Scientist: The target is a PilT protein domain protein from Halobacteriales: MSRALLDATALIAAADRDDADHQRGLEILRGIDYGELPDGVITNEALLETLNFVEERKGHDRAVDLLDRFVQGAHFELQYNPKKNFGLGRSLFRGYPGLNFGDSMQTAFMESENIEYIYSFDDDFDSIDGVTRLNSAVNPY

The starting minibinder is: DWDDYTEEEIAERRAVYYARLREKVSELGDAELRERLLEIVEKAEGMENKEFRRVVAQLLDLLDMAEEAR

A model of the two together, with the target as the first chain:
């Protein structure tokens, strides 16, 4: 099955009506949920950032509700980033000044899994060889 | 927000999530446990959308944990 990563910026945008990218985030998540887009991979880094943000801004119950949506949905994959990616993640963090550590680990995961595409509103991913950022509900496959 | 689904879309998605849960339960080898869990899944279908979502998610998590423990 075709897969693409879901970055926290896309998840947060969908969860926050006041986000400038809210509509596009919603379209991405709906497209995944209906199976019209690739399966959406959410690593522990993206999940941590998203759930903590939603909990702080909208409360614990709203954060749990969002987690439940990812778990129940057949086309969302919650993935732990395995230990083997830690070295590359640290190396990417050292080498890309615009990339925070979570994004560096996500990039290492994409390399390890041969995943080219990431749904994200963070243009810092545009500088990474082998990564193609999608900022709308398009199916790249 | 992500709750902008129409009533029709909500019903459609609930059916999809319900079918996914039934599929995972039907893969269990223990026939008595399988039958009992399917009864619980059927009762969950009558719940309000948020409560339904939480029950389905929790059961999926428990089934995944049980699979990983083997």
């Amino acid at each position: 099955m075709s897969r693409a990563l879901l970055d926290a910026t896309a998840l947060i945008a969908a969860a926050d009506r006041d986000d400038a990218d809210h509509q596009r985030g919603l379209e991405i998540l709906r497209g995944i949920d209906y199976g019209e887009l690739p399966d959406g991979v959410i690593t522990n880094e993206a999940l941590l950032e998203t759930l903590n943000f939603v909990e702080e801004r909208k409360g614990h119950d709203r954060a749990v509700d969002l987690l439940d949506r990812f778990v129940q949905g057949a086309h969302f994959e919650l993935q732990y980033n395995p230990k083997k990616n830690f070295g590359l993640g640290r190396s990417l963090f050292r080498g890309y000044p615009g990339l925070n550590f979570g994004d560096s680990m996500q990039t290492a995961f994409m390399e390890s899994e041969n995943i080219e595409y990431i749904y994200s509103f963070d243009d810092d991913f545009d500088s990474i060889d082998g990564v193609t950022r999608l900022n709308s509900a398009v199916n790249p496959y | 927000d992500w709750d902008d689904y129409t009533e029709e879309e909500i019903a459609e998605r609930r059916a999809v999530y319900y079918a996914r849960l039934r599929e995972k339960v039907s893969e269990l080898g223990d026939a008595e446990l399988r039958e009992r869990l399917l009864e619980i899944v059927e009762k969950a279908e009558g719940m309000e959308n948020k409560e339904f979502r939480r029950v389905v998610a929790q059961l999926l998590d428990l089934l995944d944990m049980a699979e990983e423990a083997r």

Colleague: All structures and binding changes here are computed predictions, not observations.

Scientist: What does R20F do in the binder's first helix?

Colleague: It is predicted to be deleterious. R20 hydrogen bonds to the backbone of target V71, Q72 and G73 and rests against A74. Phenylalanine's ring cannot donate those bonds, which may be why the mutant has no reliable placement on the target.

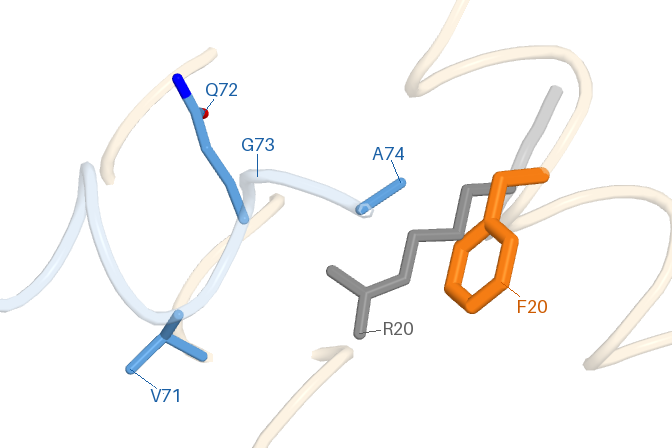
R20F overlaid on the parent's pose, with the old side chain gray, the new one orange, and target V71, Q72, G73 and A74 blue. These views use one predicted model apiece and draw its polar contacts as dashes; only those that persist from model to model count as bonds in the text.

Scientist: And Y5D, in the opening loop?

Colleague: This mutant is expected to be a weaker binder. Y5 lies against target R30 and Y34 and hydrogen bonds to D33. The new pose is uncertain, but aspartate lacks the ring and might repel D33.

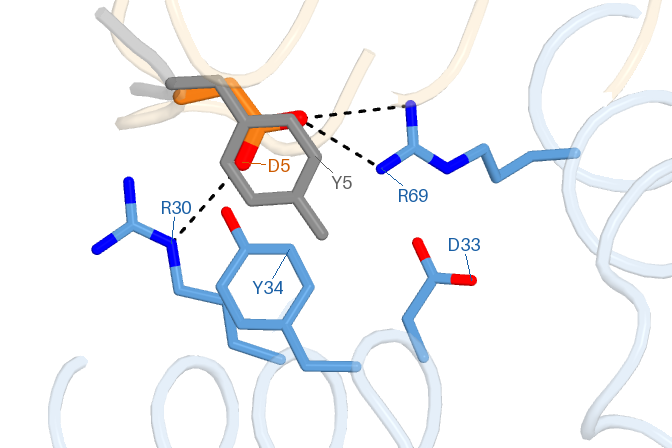
Y5D with target R30, D33, Y34 and R69.

Scientist: What about E12I in the first helix?

Colleague: The predicted effect is negative. E12 only grazes target Y34, and the mutant cannot be placed reliably, so the contacts don't explain this result.

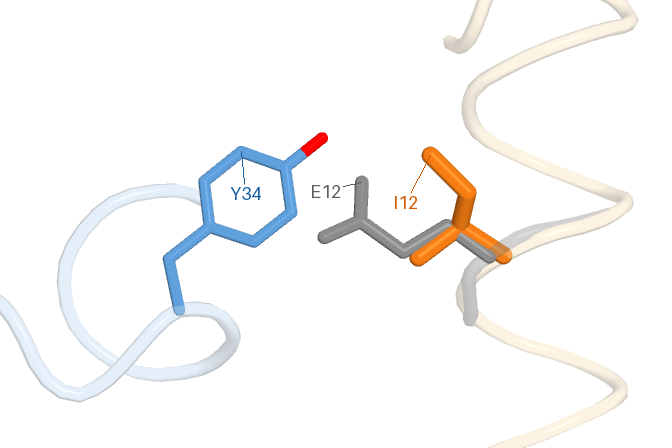
E12I beside target Y34.

Scientist: How does R20I fare?

Colleague: It is predicted to be deleterious, with no clear binding arrangement. Isoleucine, like phenylalanine, has no side-chain donor for the target backbone at V71 to G73, which suggests the same problem.

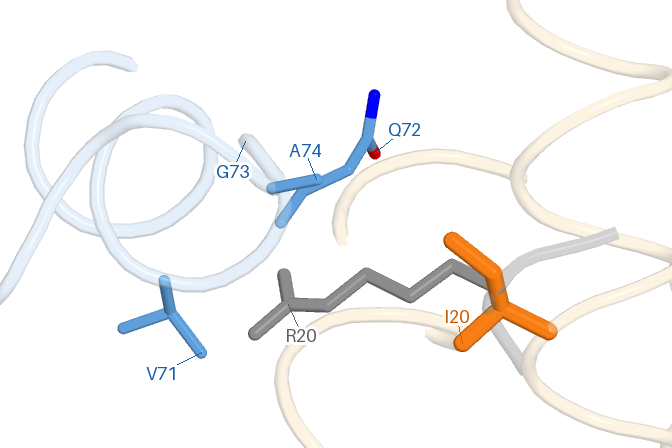
R20I with target V71, Q72, G73 and A74.

Scientist: And Y17D, a helical turn earlier?

Colleague: A weaker binder is expected. Y17 hydrogen bonds to target D33 and sits against Q72 and G73. Although the mutant's geometry is unresolved, a short acid probably covers less of that surface and suits D33 poorly.

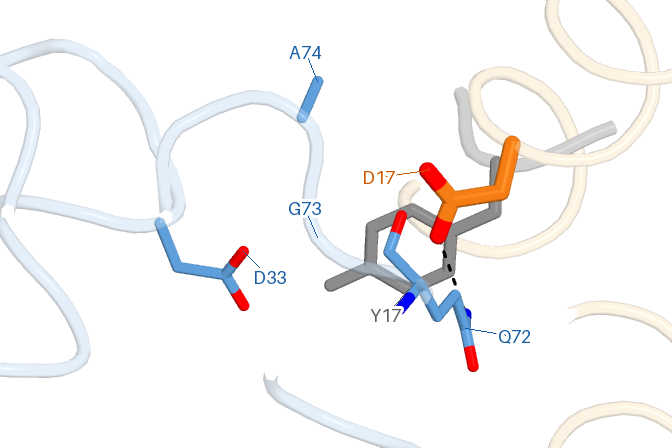
Y17D with target D33, Q72, G73 and A74.

Scientist: What happens with R53M, in the third helix?

Colleague: Its predicted effect is negative. R53 forms a salt bridge with target D65 and leans on D68, R69 and Q72, although R69 shares its positive charge. Methionine removes both attraction and repulsion while staying bulky. Without a dependable pose, the cause remains open.

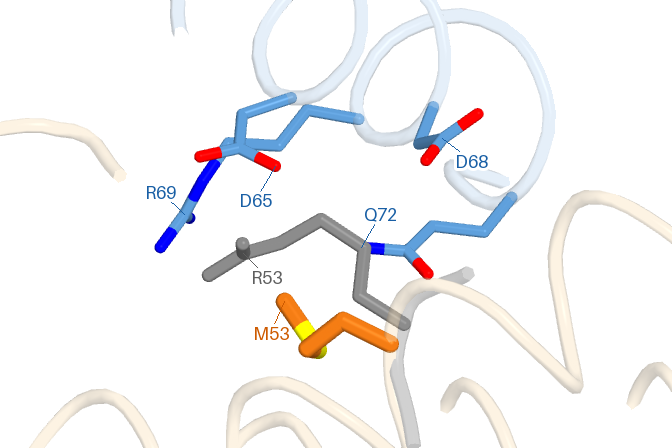
R53M with target D65, D68, R69 and Q72.

Scientist: What about L60I, further along that helix?

Colleague: It is predicted to be deleterious. L60 nestles against target V71 and Q72. Isoleucine is also hydrophobic, but branches nearer the backbone and favors helices less. Shape may therefore matter here, though the mutant's placement is uncertain.

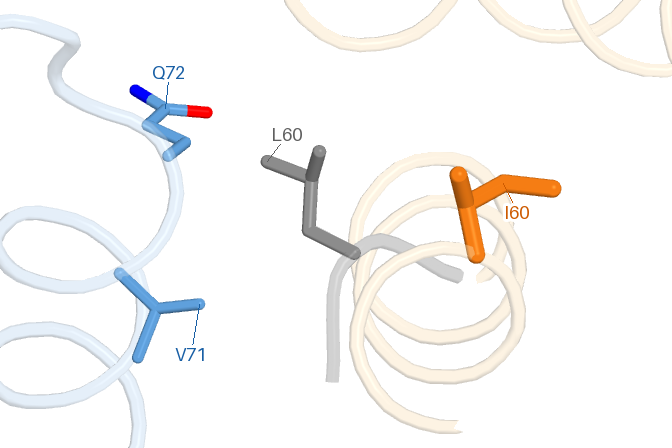
L60I overlaid on the parent's pose, with target V71 and Q72.

Scientist: And A57F, on the same helix?

Colleague: That mutant is expected to be a weaker binder, and has no trustworthy pose. A57 reaches target D68 and V71 with just a methyl group, so there may be no room for a ring.

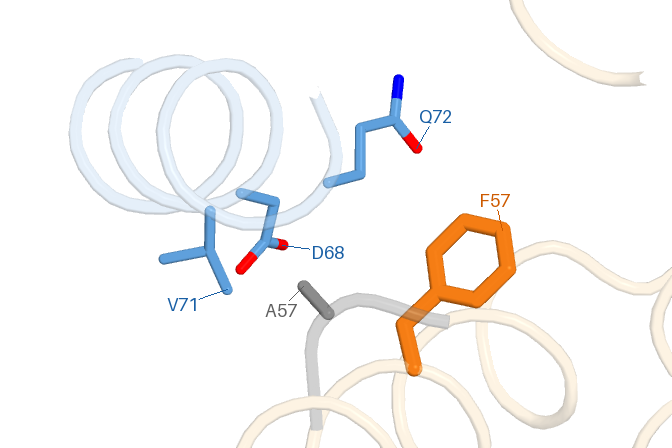
A57F overlaid on the parent's pose, with target D68, V71 and Q72.

Scientist: What does E9K do in the first helix?

Colleague: The predicted effect is negative. E9 makes a salt bridge with target R30 and a hydrogen bond to Y34. Lysine reverses the charge and would plausibly repel R30, though where the mutant sits is unclear.

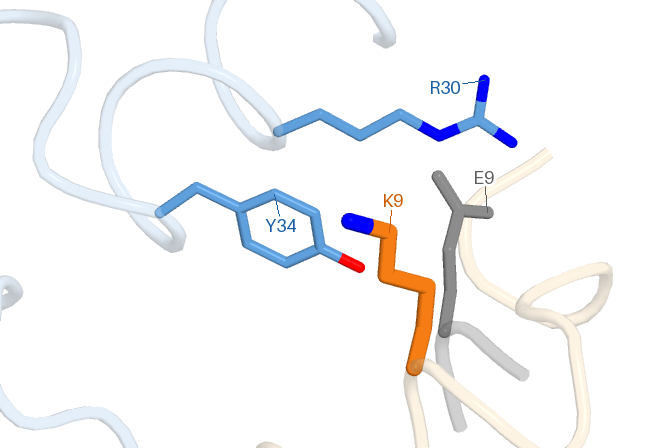
E9K with target R30 and Y34.

Scientist: How about R54D in the third helix?

Colleague: It is predicted to be deleterious. R54 pairs with target D61 and D68 and also contacts V64. Aspartate would bring negative charge to this acidic patch, perhaps explaining why no convincing complex emerges.

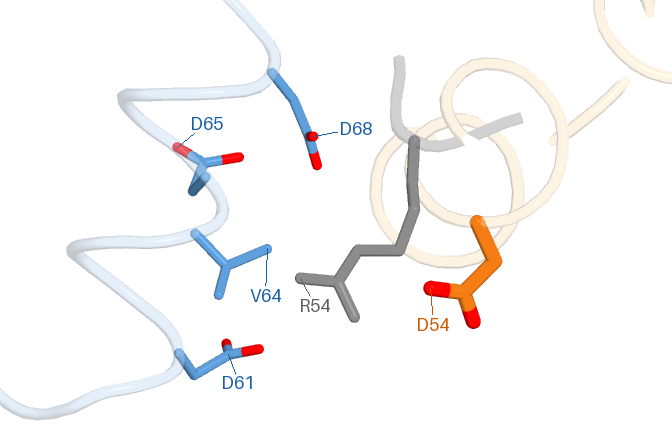
R54D overlaid on the parent's pose, with target D61, V64, D65 and D68.

Scientist: And D1Y, at the binder's N-terminus?

Colleague: A weaker binder is expected, so the starting design remains the parent sequence. D1 forms a salt bridge with target R62. Tyrosine replaces that charge with a bulky ring, and its own contacts cannot be assigned with confidence.

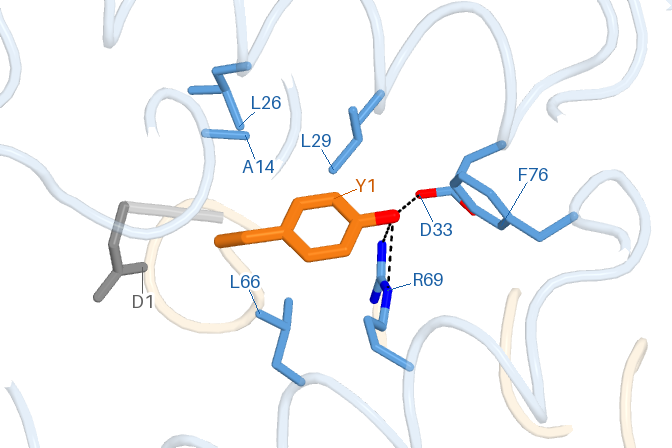
D1Y with target A14, L26, L29, D33, L66, R69 and F76.

Scientist: What about D1M?

Colleague: This is expected to be a much stronger binder, and becomes the parent sequence. The salt bridge goes, and M1 brushes target L26, R62, D65 and L66. Elsewhere, binder Y17, R20 and V56 gain packing against target D33, G73 and Q72 respectively, while binder R54 loses its packing against target D68. Since tyrosine also removes the charge, a flexible hydrophobic chain may be what fits, though such light contacts hardly explain so large a gain.

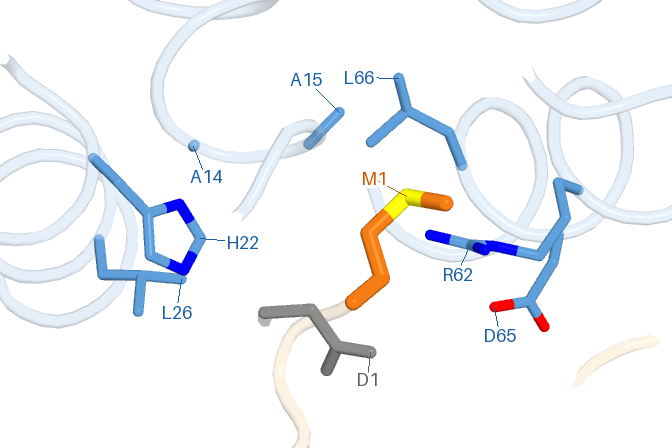
D1M with target A14, A15, H22, L26, R62, D65 and L66.

Scientist: What does R20N do on this parent sequence?

Colleague: It is predicted to be strongly deleterious, leaving no reliable pose. Here R20 hydrogen bonds to the backbone of target V71 and Q72 and lies against G73 and A74. Asparagine can donate hydrogen bonds, so together with phenylalanine and isoleucine it suggests that arginine's reach or charge matters too.

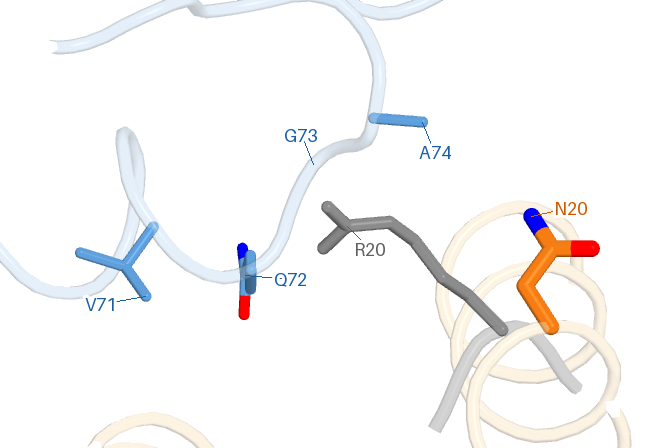
R20N overlaid on the parent's pose, with target V71, Q72, G73 and A74.

Scientist: And Y17N?

Colleague: The predicted effect is negative. N17 still meets target Q72, but loses tyrosine's contacts with D33 and G73. Binder R20 also loses its bond to target V71 and its packing on G73, and binder R53 comes away from target D68. New hydrogen bonds from binder D4 and E12 to target H22 and Y34 apparently don't compensate. As with aspartate, the side chain seems too short to span this site.

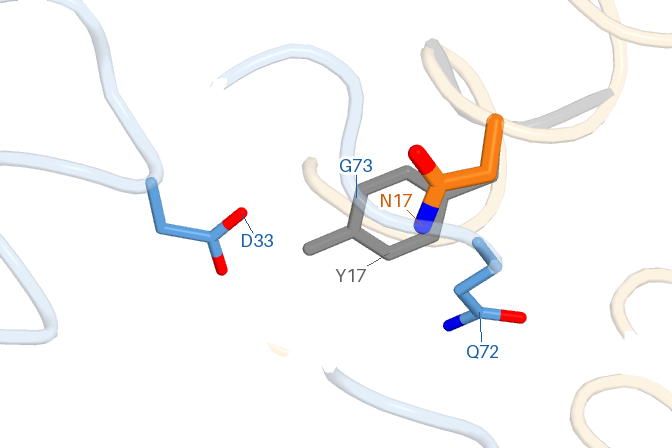
Y17N with target D33, Q72 and G73.

Scientist: How does R54I fare?

Colleague: It is expected to be a much weaker binder. In this parent sequence, R54 touches target V64 and forms a salt bridge with D68. The mutant's pose is doubtful, but both isoleucine and aspartate remove the positive charge, which is probably what this patch needs.

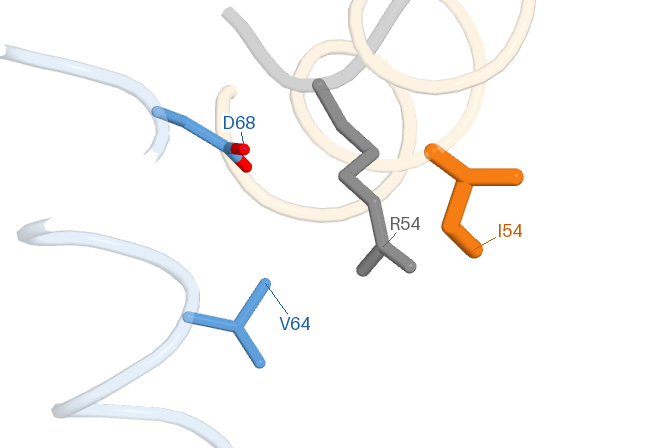
R54I overlaid on the parent's pose, with target V64 and D68.

Scientist: And R53S?

Colleague: It is predicted to be strongly beneficial, and is carried forward. Arginine's salt bridge to target D65, its packing and its closeness to positive R69 give way to a hydrogen bond with Q72. Binder K50 and R54 now pair with target D65, and binder D4 with target R69. Binder W2 and R20 lose packing against target R69 and G73 respectively. A small polar residue may relieve repulsion while letting others reach those charges. Bulkier, nonpolar methionine may not allow that, although R53M comes from a different parent sequence.

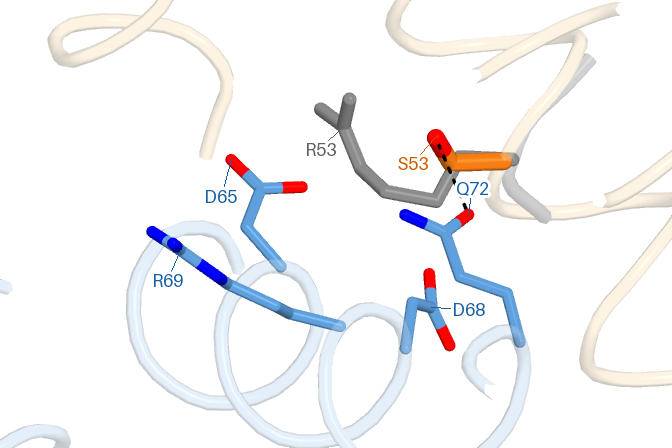
R53S with target D65, D68, R69 and Q72.

Scientist: Which design is best overall?

Colleague: The one carrying D1M and R53S, which has a confidently predicted interface and is expected to be a much stronger binder than the start. Its sequence is: MWDDYTEEEIAERRAVYYARLREKVSELGDAELRERLLEIVEKAEGMENKEFSRVVAQLLDLLDMAEEAR

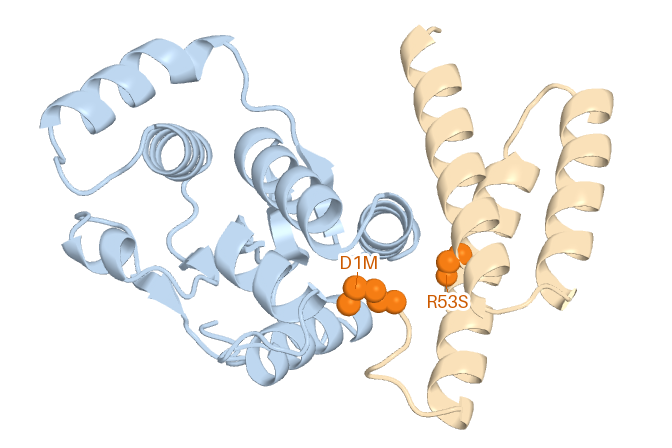
The final complex, with the target pale blue, the binder pale orange, and the D1M and R53S side chains as orange spheres.

Scientist: So what does this target want from a binder?

Colleague: The predictions favor a flexible hydrophobic residue at position 1, where methionine ends up against target A15 and L66, and a small polar one at 53, bonding to target Q72.

Around target R30, D33 and Y34, they favor aromatic Y5 and acidic E9 on the binder. Binder R13 also pairs with target D33, though no mutant tests it. Binder Y17 spans target D33 to G73, while R20 supplies a long, positive donor for the backbone at target V71 to G73.

The target's acidic D61, D65 and D68 suit positive charge, from binder R54 and the untested K50. Beside target V71, the predictions favor a small alanine at 57 and leucine's shape at 60. They argue against shortening the tyrosines at 5 and 17, replacing R20 or R54, reversing E9's charge, or placing aromatic rings at 1 or 57, methionine at 53, or isoleucine at 12 or 60.